Fitting a minibinder to an FHA domain-containing protein

How can a small protein cover a surface where greasy side chains, charged groups and exposed backbone lie side by side? Burying the first is usually favorable, but the others need new partners when they lose water. That is the problem posed by this site on an FHA domain-containing protein from Corynebacterium.

Target sequence: MRADVLNVNESQLASAQERILLEHSIDSGSRRFWVRGTATTGETLHVGQQGVSISHMQAKCMGREYTLDRPNPFRRERRIYDASGNEIIRTRPTFKGVLEITDMRPQQVPDVDAAFLTYCCALVDAPKRRRI

Starting binder, 68 residues: QRSARVTRRRIIIEHIVRDEGGRVRGRARATVRIERERDGDGRRRIVIDATGAFYAAFYSNDELLLDQ

Folding the sequences together gives this model.
């Protein structure tokens, strides 16, 4: 894979990779979906069902709160809102298994939050891939 | 002549799927690539490149939400 980088006076490409360790477990009693992430800084991220359906989930990314909702429970499109109720990101799985991402507030949402939230949307909403 | 300004960032997700007994059921590694344009409309592009097996069995009361 090739990356094109243009360095300018006020912006620089960070050379260090950031890592998030995700753990995903299935609770036998409730069968509720959740994901817990830990960044290399030790800061935490979490997403989980808000109730009994994956159509409504809530997240906290390093203290910042979000909701992740399917407006139509029979479709896998999802809308993500910040704590103030602003829609920040939309996702839509495609027939190729790729997640289409529409970023509505790129200036207001940290990259780490956007990465975690969209990855969780891929886990929940993307079509099932073949096993290994 | 001005050149386009793009910043690029990679966030590595190491994903471990466990069952109730703590046993590892699957592993995945994803790279989320993020590109930002400084001088344009402030657009951010997010691309998820995932490898490995995803364990995608999700529990809900509406099982019709899985892979239709």
């Amino acid at each position: 894979m090739r990356a094109d980088v243009l360095n300018v006076n006020e912006s620089q490409l960070a050379s260090a990779q950031e890592r998030i360790l995700l753990e995903h477990s299935i609770d036998s009693g409730s069968r509720r979906f959740w994901v817990r992430g830990t960044a290399t800084t030790g800061e935490t991220l979490h997403v989980g069902q808000q109730g009994v359906s994956i159509s409504h989930m809530q997240a906290k990314c390093m203290g910042r709160e979000y909701t992740l909702d399917r407006p139509n429970p029979f479709r896998r499109e999802r809308r993500i809102y910040d704590a103030s109720g602003n829609e920040i990101i939309r996702t839509r799985p495609t027939f190729k298994g790729v997640l289409e991402i529409t970023d509505m507030r790129p200036q207001q949402v940290p990259d780490v939050d956007a990465a975690f939230l969209t990855y969780c949307c891929a886990l929940v909403d993307a079509p099932k891939r073949r096993r290994i | 002549q001005r050149s386009a300004r793009v910043t690029r960032r990679r966030i590595i997700i190491e994903h471990i799927v466990r069952d109730e007994g703590g046993r590892v059921r699957g592993r995945a590694r994803a790279t989320v690539r993020i590109e930002r344009e400084r001088d344009g409309d402030g657009r951010r592009r997010i691309v998820i490149d995932a490898t490995g097996a995803f364990y995608a069995a999700f529990y809900s009361n509406d099982e019709l939400l899985l892979d239709q």

The binder's first strand pairs with a target strand, while its other strands and its helix lie against neighboring surface. All structures and binding effects here are computed, and would need experiments to confirm them. Each mutant is made from, and compared with, the best design so far, called the incumbent. Residues are the binder's unless identified as the target's.

First, I34 on the second strand rests against target D111. What does I34H do?

Prediction: The mutant underperforms in silico. Histidine hydrogen-bonds to target D111 and reaches target A115, but the binder shifts and I11 loses target V112. The new bond may not repay the disturbed packing.

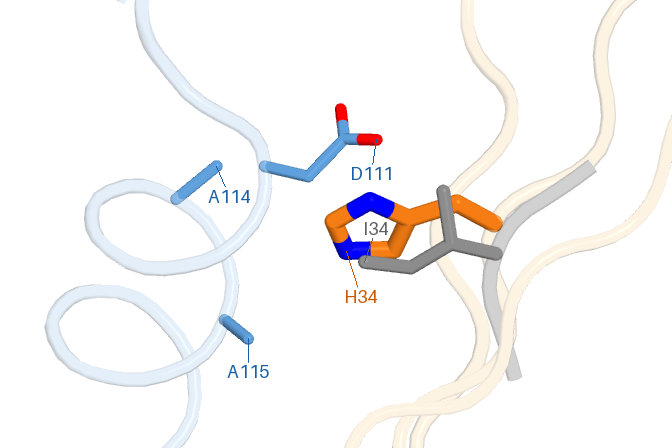
I34H beside target D111, A114 and A115, with the old side chain gray, the new one orange and target residues blue. The close-ups each come from a single predicted structure, whose polar contacts are dashed; some don't hold up in repeat predictions, and the text doesn't count them.

L66, on the helix, has no lasting contact with the target. Does trimming it with L66A matter?

Prediction: The calculation rates the two about equally. Alanine also finds no partner, and contacts gained elsewhere as the binder moves bring no net benefit.

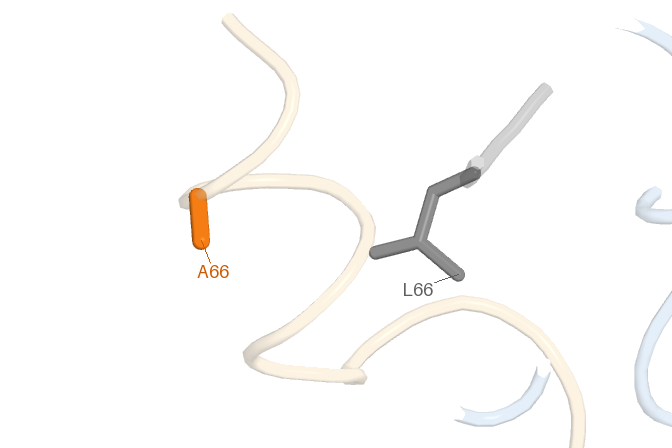
L66A, with the old binder overlaid on the new pose and no target residue near enough to draw.

Y55 is another helix residue without a regular partner. What follows from Y55D?

Prediction: The result is essentially a tie. Aspartate settles against target R131, though without a salt bridge, and the starting design remains the incumbent.

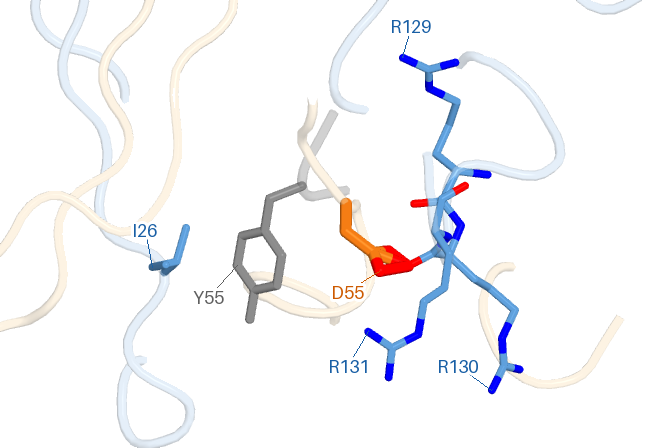
Y55D with target I26, R129, R130 and R131.

On the first strand, R10 grazes target Q17 and E18, while I11 nestles among target I20, D111, V112 and A115. How do R10Y and I11A fare together?

Prediction: The calculation strongly disfavors them. Tyrosine holds no contact, alanine only brushes target A115, and neighboring I12 loses its backbone hydrogen bonds. Removing isoleucine's bulk plausibly loosens the strand pairing, although neither change is tested alone.

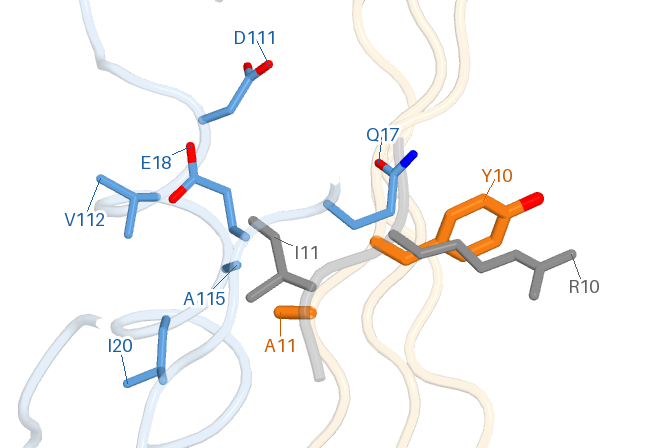
R10Y and I11A with target Q17, E18, I20, D111, V112 and A115.

Neither T7 on the first strand nor A57 on the helix engages the target consistently. What about T7S with A57I?

Prediction: This mutant is roughly level with the incumbent. I57 just reaches target H24 while F58 loses it, perhaps an even trade.

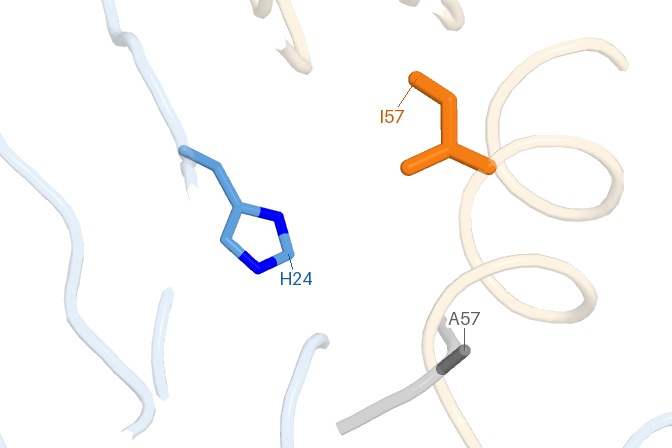
A57I near target H24, with the old binder overlaid on the new pose.

V17 on the first strand skims target H24. R44 on the third forms salt bridges with target D103 and D111, lies against target P106 and hydrogen-bonds to the backbone of target V109. What happens with V17I and R44F?

Prediction: The pair underperforms by a wide margin in silico. I17 still skims target H24, and F44 keeps only packing against target D103. The lost polar network is a likely cause, but this pair cannot separate the changes.

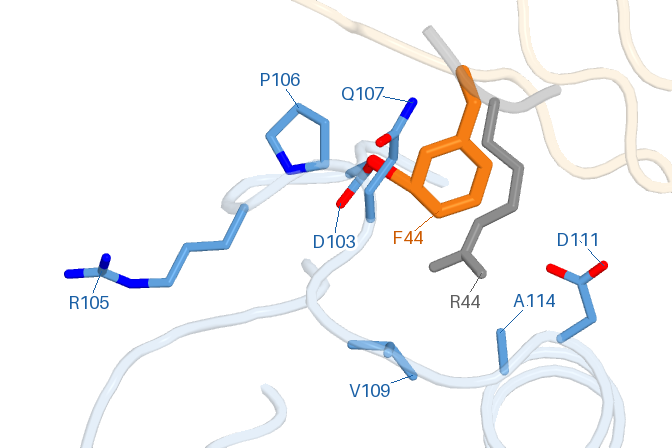
R44F with target D103, P106, V109, D111 and their neighbors.

R8 on the first strand lightly touches target L13 and A14, and I46 on the third leans on target I101. Where do R8Y and I46P lead?

Prediction: They are heavily disfavored by the calculation, which finds no reliable bound arrangement. Proline lacks the backbone NH used in sheet pairing and may disrupt the strand, though tyrosine could also contribute.

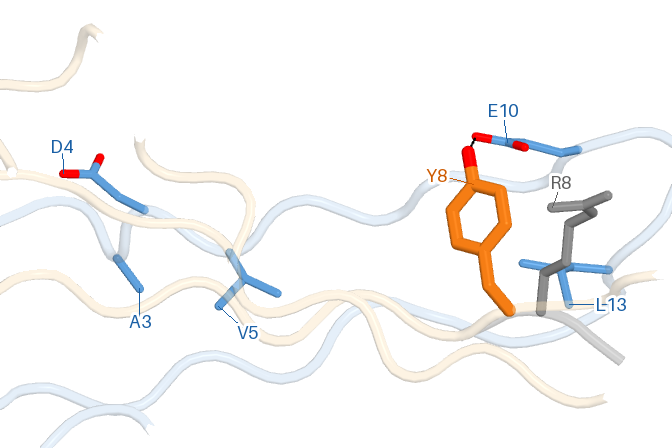
R8Y with target A3, D4, V5, E10 and L13.

S60 on the helix makes glancing contact with target V52. What does the larger ring of S60Y bring?

Prediction: It makes little difference in silico. Tyrosine packs against target I54, but the added contact yields no clear advantage, and the starting design stays.

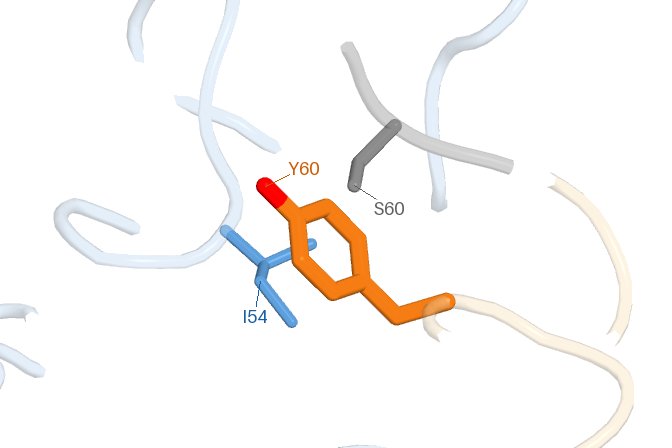
S60Y beside target I54, with the old binder overlaid on the new pose.

Next door, N61 has no stable partner on the target. How does N61I compare?

Prediction: It outperforms the incumbent in silico and is carried forward. Isoleucine packs against target H24 and F33. As the binder shifts, S60 hydrogen-bonds to target H24 and L65 meets target I54. Better nonpolar contact along the helix seems to outweigh losses at target H24, namely backbone bonds from I16 and R18 and packing from F58.

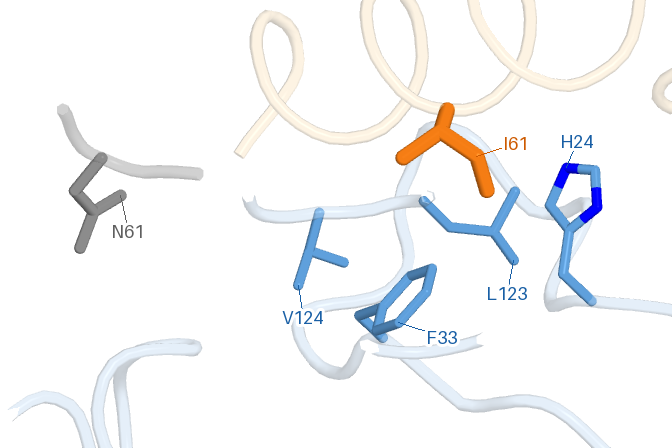
N61I with target H24, F33, L123 and V124, the old binder overlaid on the new pose.

S3 sits in a loop without steady contact, while I13 on the first strand lies against target L22 and Y119. What do S3Q and I13Q do?

Prediction: The calculation disfavors this mutant sharply. Q3 stays unengaged and Q13 keeps the same partners, so contacts alone do not explain it. Placing a polar amide against nonpolar surface is one possible cost.

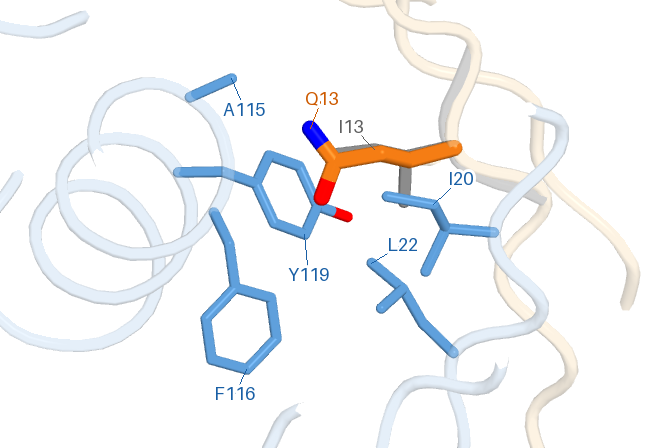
I13Q with target I20, L22, A115, F116 and Y119.

H15 on the first strand fits among target L22, H24, Y119 and L123, hydrogen-bonding to that histidine and tyrosine. What comes of exchanging rings with H15F?

Prediction: The mutant greatly underperforms in silico, and its placement on the target is uncertain. Phenylalanine cannot make those hydrogen bonds, which suggests that the ring's polar atoms matter.

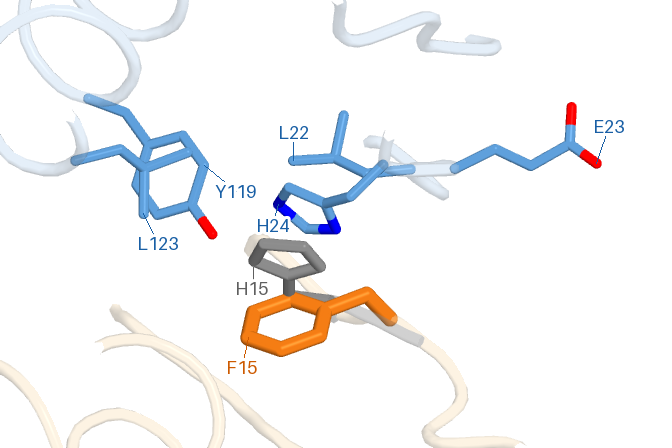
H15F with target L22, E23, H24, Y119 and L123.

R10 now makes a backbone hydrogen bond with target E18, and F54 on the helix contacts target Y119 and L123. How does R10Q with F54I turn out?

Prediction: The pair is favored by the calculation, and both changes join N61I in the incumbent. Q10 only grazes target E18, and binder I54 retains just target Y119. Elsewhere, L64 gains target I26 and E20 loses a hydrogen bond to target S28. These contacts offer no clear explanation, and neither change can be credited alone.

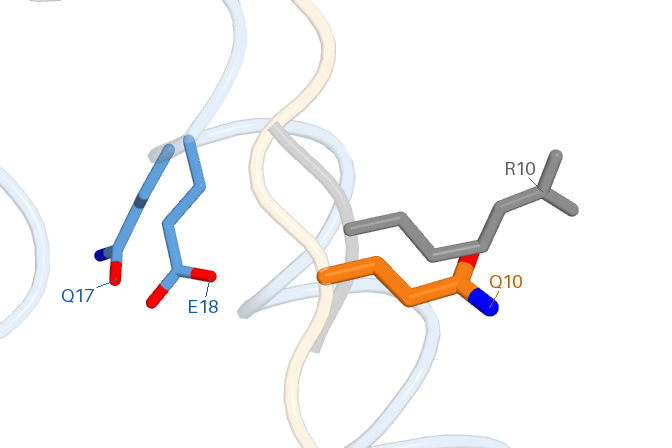
R10Q beside target Q17 and E18.

I12 pairs its backbone with target E18 and I20 and rests its side chain on target R19. What is the effect of I12E?

Prediction: It underperforms severely in silico. The backbone bonds survive, but glutamate loses the packing on target R19 and forms no salt bridge. The binder shifts, and its I54, S60 and I61 each lose a contact. Isoleucine may help seat the whole interface.

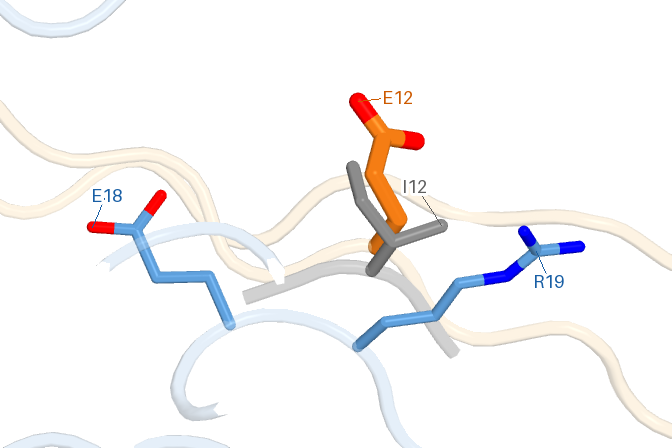
I12E beside target E18 and R19.

G21 lies in a loop with no regular contact, and L64 on the helix covers target S25 and I26. What if G21R and L64D are combined?

Prediction: The calculation disfavors the combination. Neither new side chain holds on to the target, although E14 gains target L21. Losing leucine's nonpolar contact is a plausible reason, but an effect of R21 cannot be excluded.

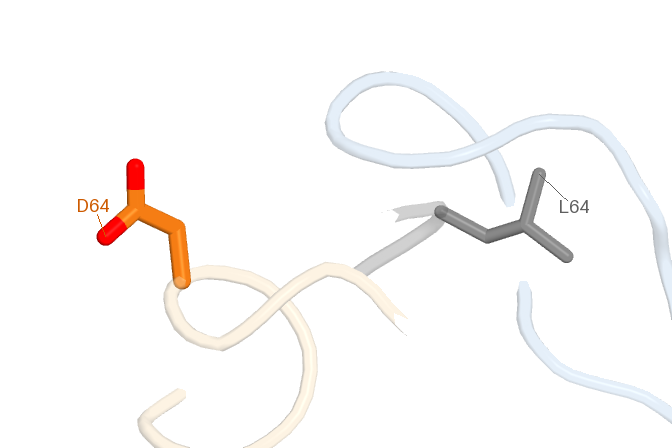
L64D, with the old binder overlaid on the new pose and no target residue near enough to draw.

Q10 brushes target E18. Does swapping amide for acid, Q10E, make a difference?

Prediction: The mutant underperforms in silico. The faint contact is unchanged, so repulsion between the two glutamates is a reasonable guess.

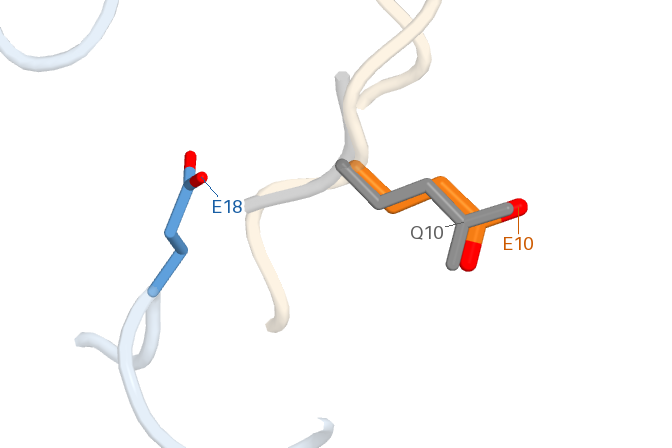
Q10E beside target E18.

R44 still bridges target D103 and D111 and bonds to the backbone of target V109. What does R44F do by itself?

Prediction: It is disfavored by the calculation. Phenylalanine packs against target I101, D103 and A114, but the polar bonds vanish, and I48 and binder I54 lose contacts as others form. Nonpolar packing apparently cannot replace a positive charge at this acidic patch.

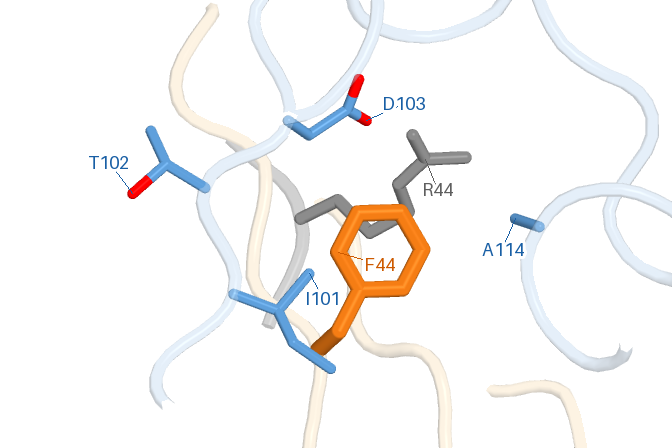
R44F with target I101, T102, D103 and A114, the old binder overlaid on the new pose.

The best design overall carries R10Q, F54I and N61I. It far outperforms the starting binder in silico, and its interface is predicted with confidence.

Final sequence: QRSARVTRRQIIIEHIVRDEGGRVRGRARATVRIERERDGDGRRRIVIDATGAIYAAFYSIDELLLDQ

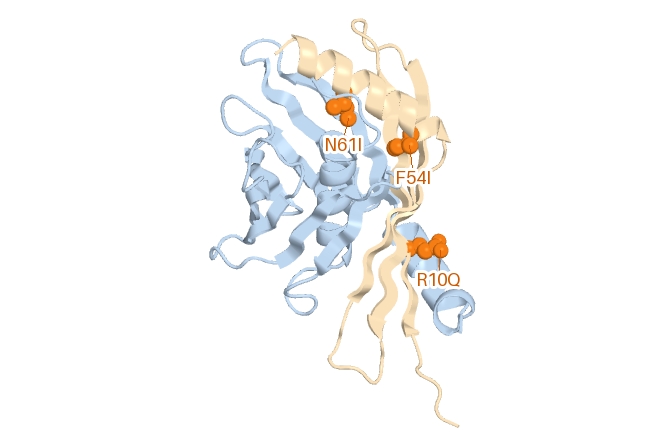
The final complex, with the target pale blue, the binder pale orange and side chains that differ from the start as orange spheres.

What, then, does this target want? The predictions favor a first strand whose I12, E14 and I16 pair with the backbone of target E18, I20 and L22. Along it they favor branched nonpolar side chains at 11, 12 and 13, with the most direct evidence at 12, and a hydrogen-bonding histidine at 15. Arginines at 9, 36 and 44 meet the acidic surface around target D111, though only 44 is tested. On the helix, isoleucine at 61 against target H24, F33 and L123 is the clearest gain, accompanied by nonpolar residues at 54, 58, 64 and 65.

The predictions argue against glutamate at 10 or 12, phenylalanine at 15 or 44, and histidine at 34. Paired changes also cast doubt on proline at 46 and aspartate at 64. Positions 7, 55, 57, 60 and 66 tolerate the changes tried in the starting design, but gain nothing clear from them.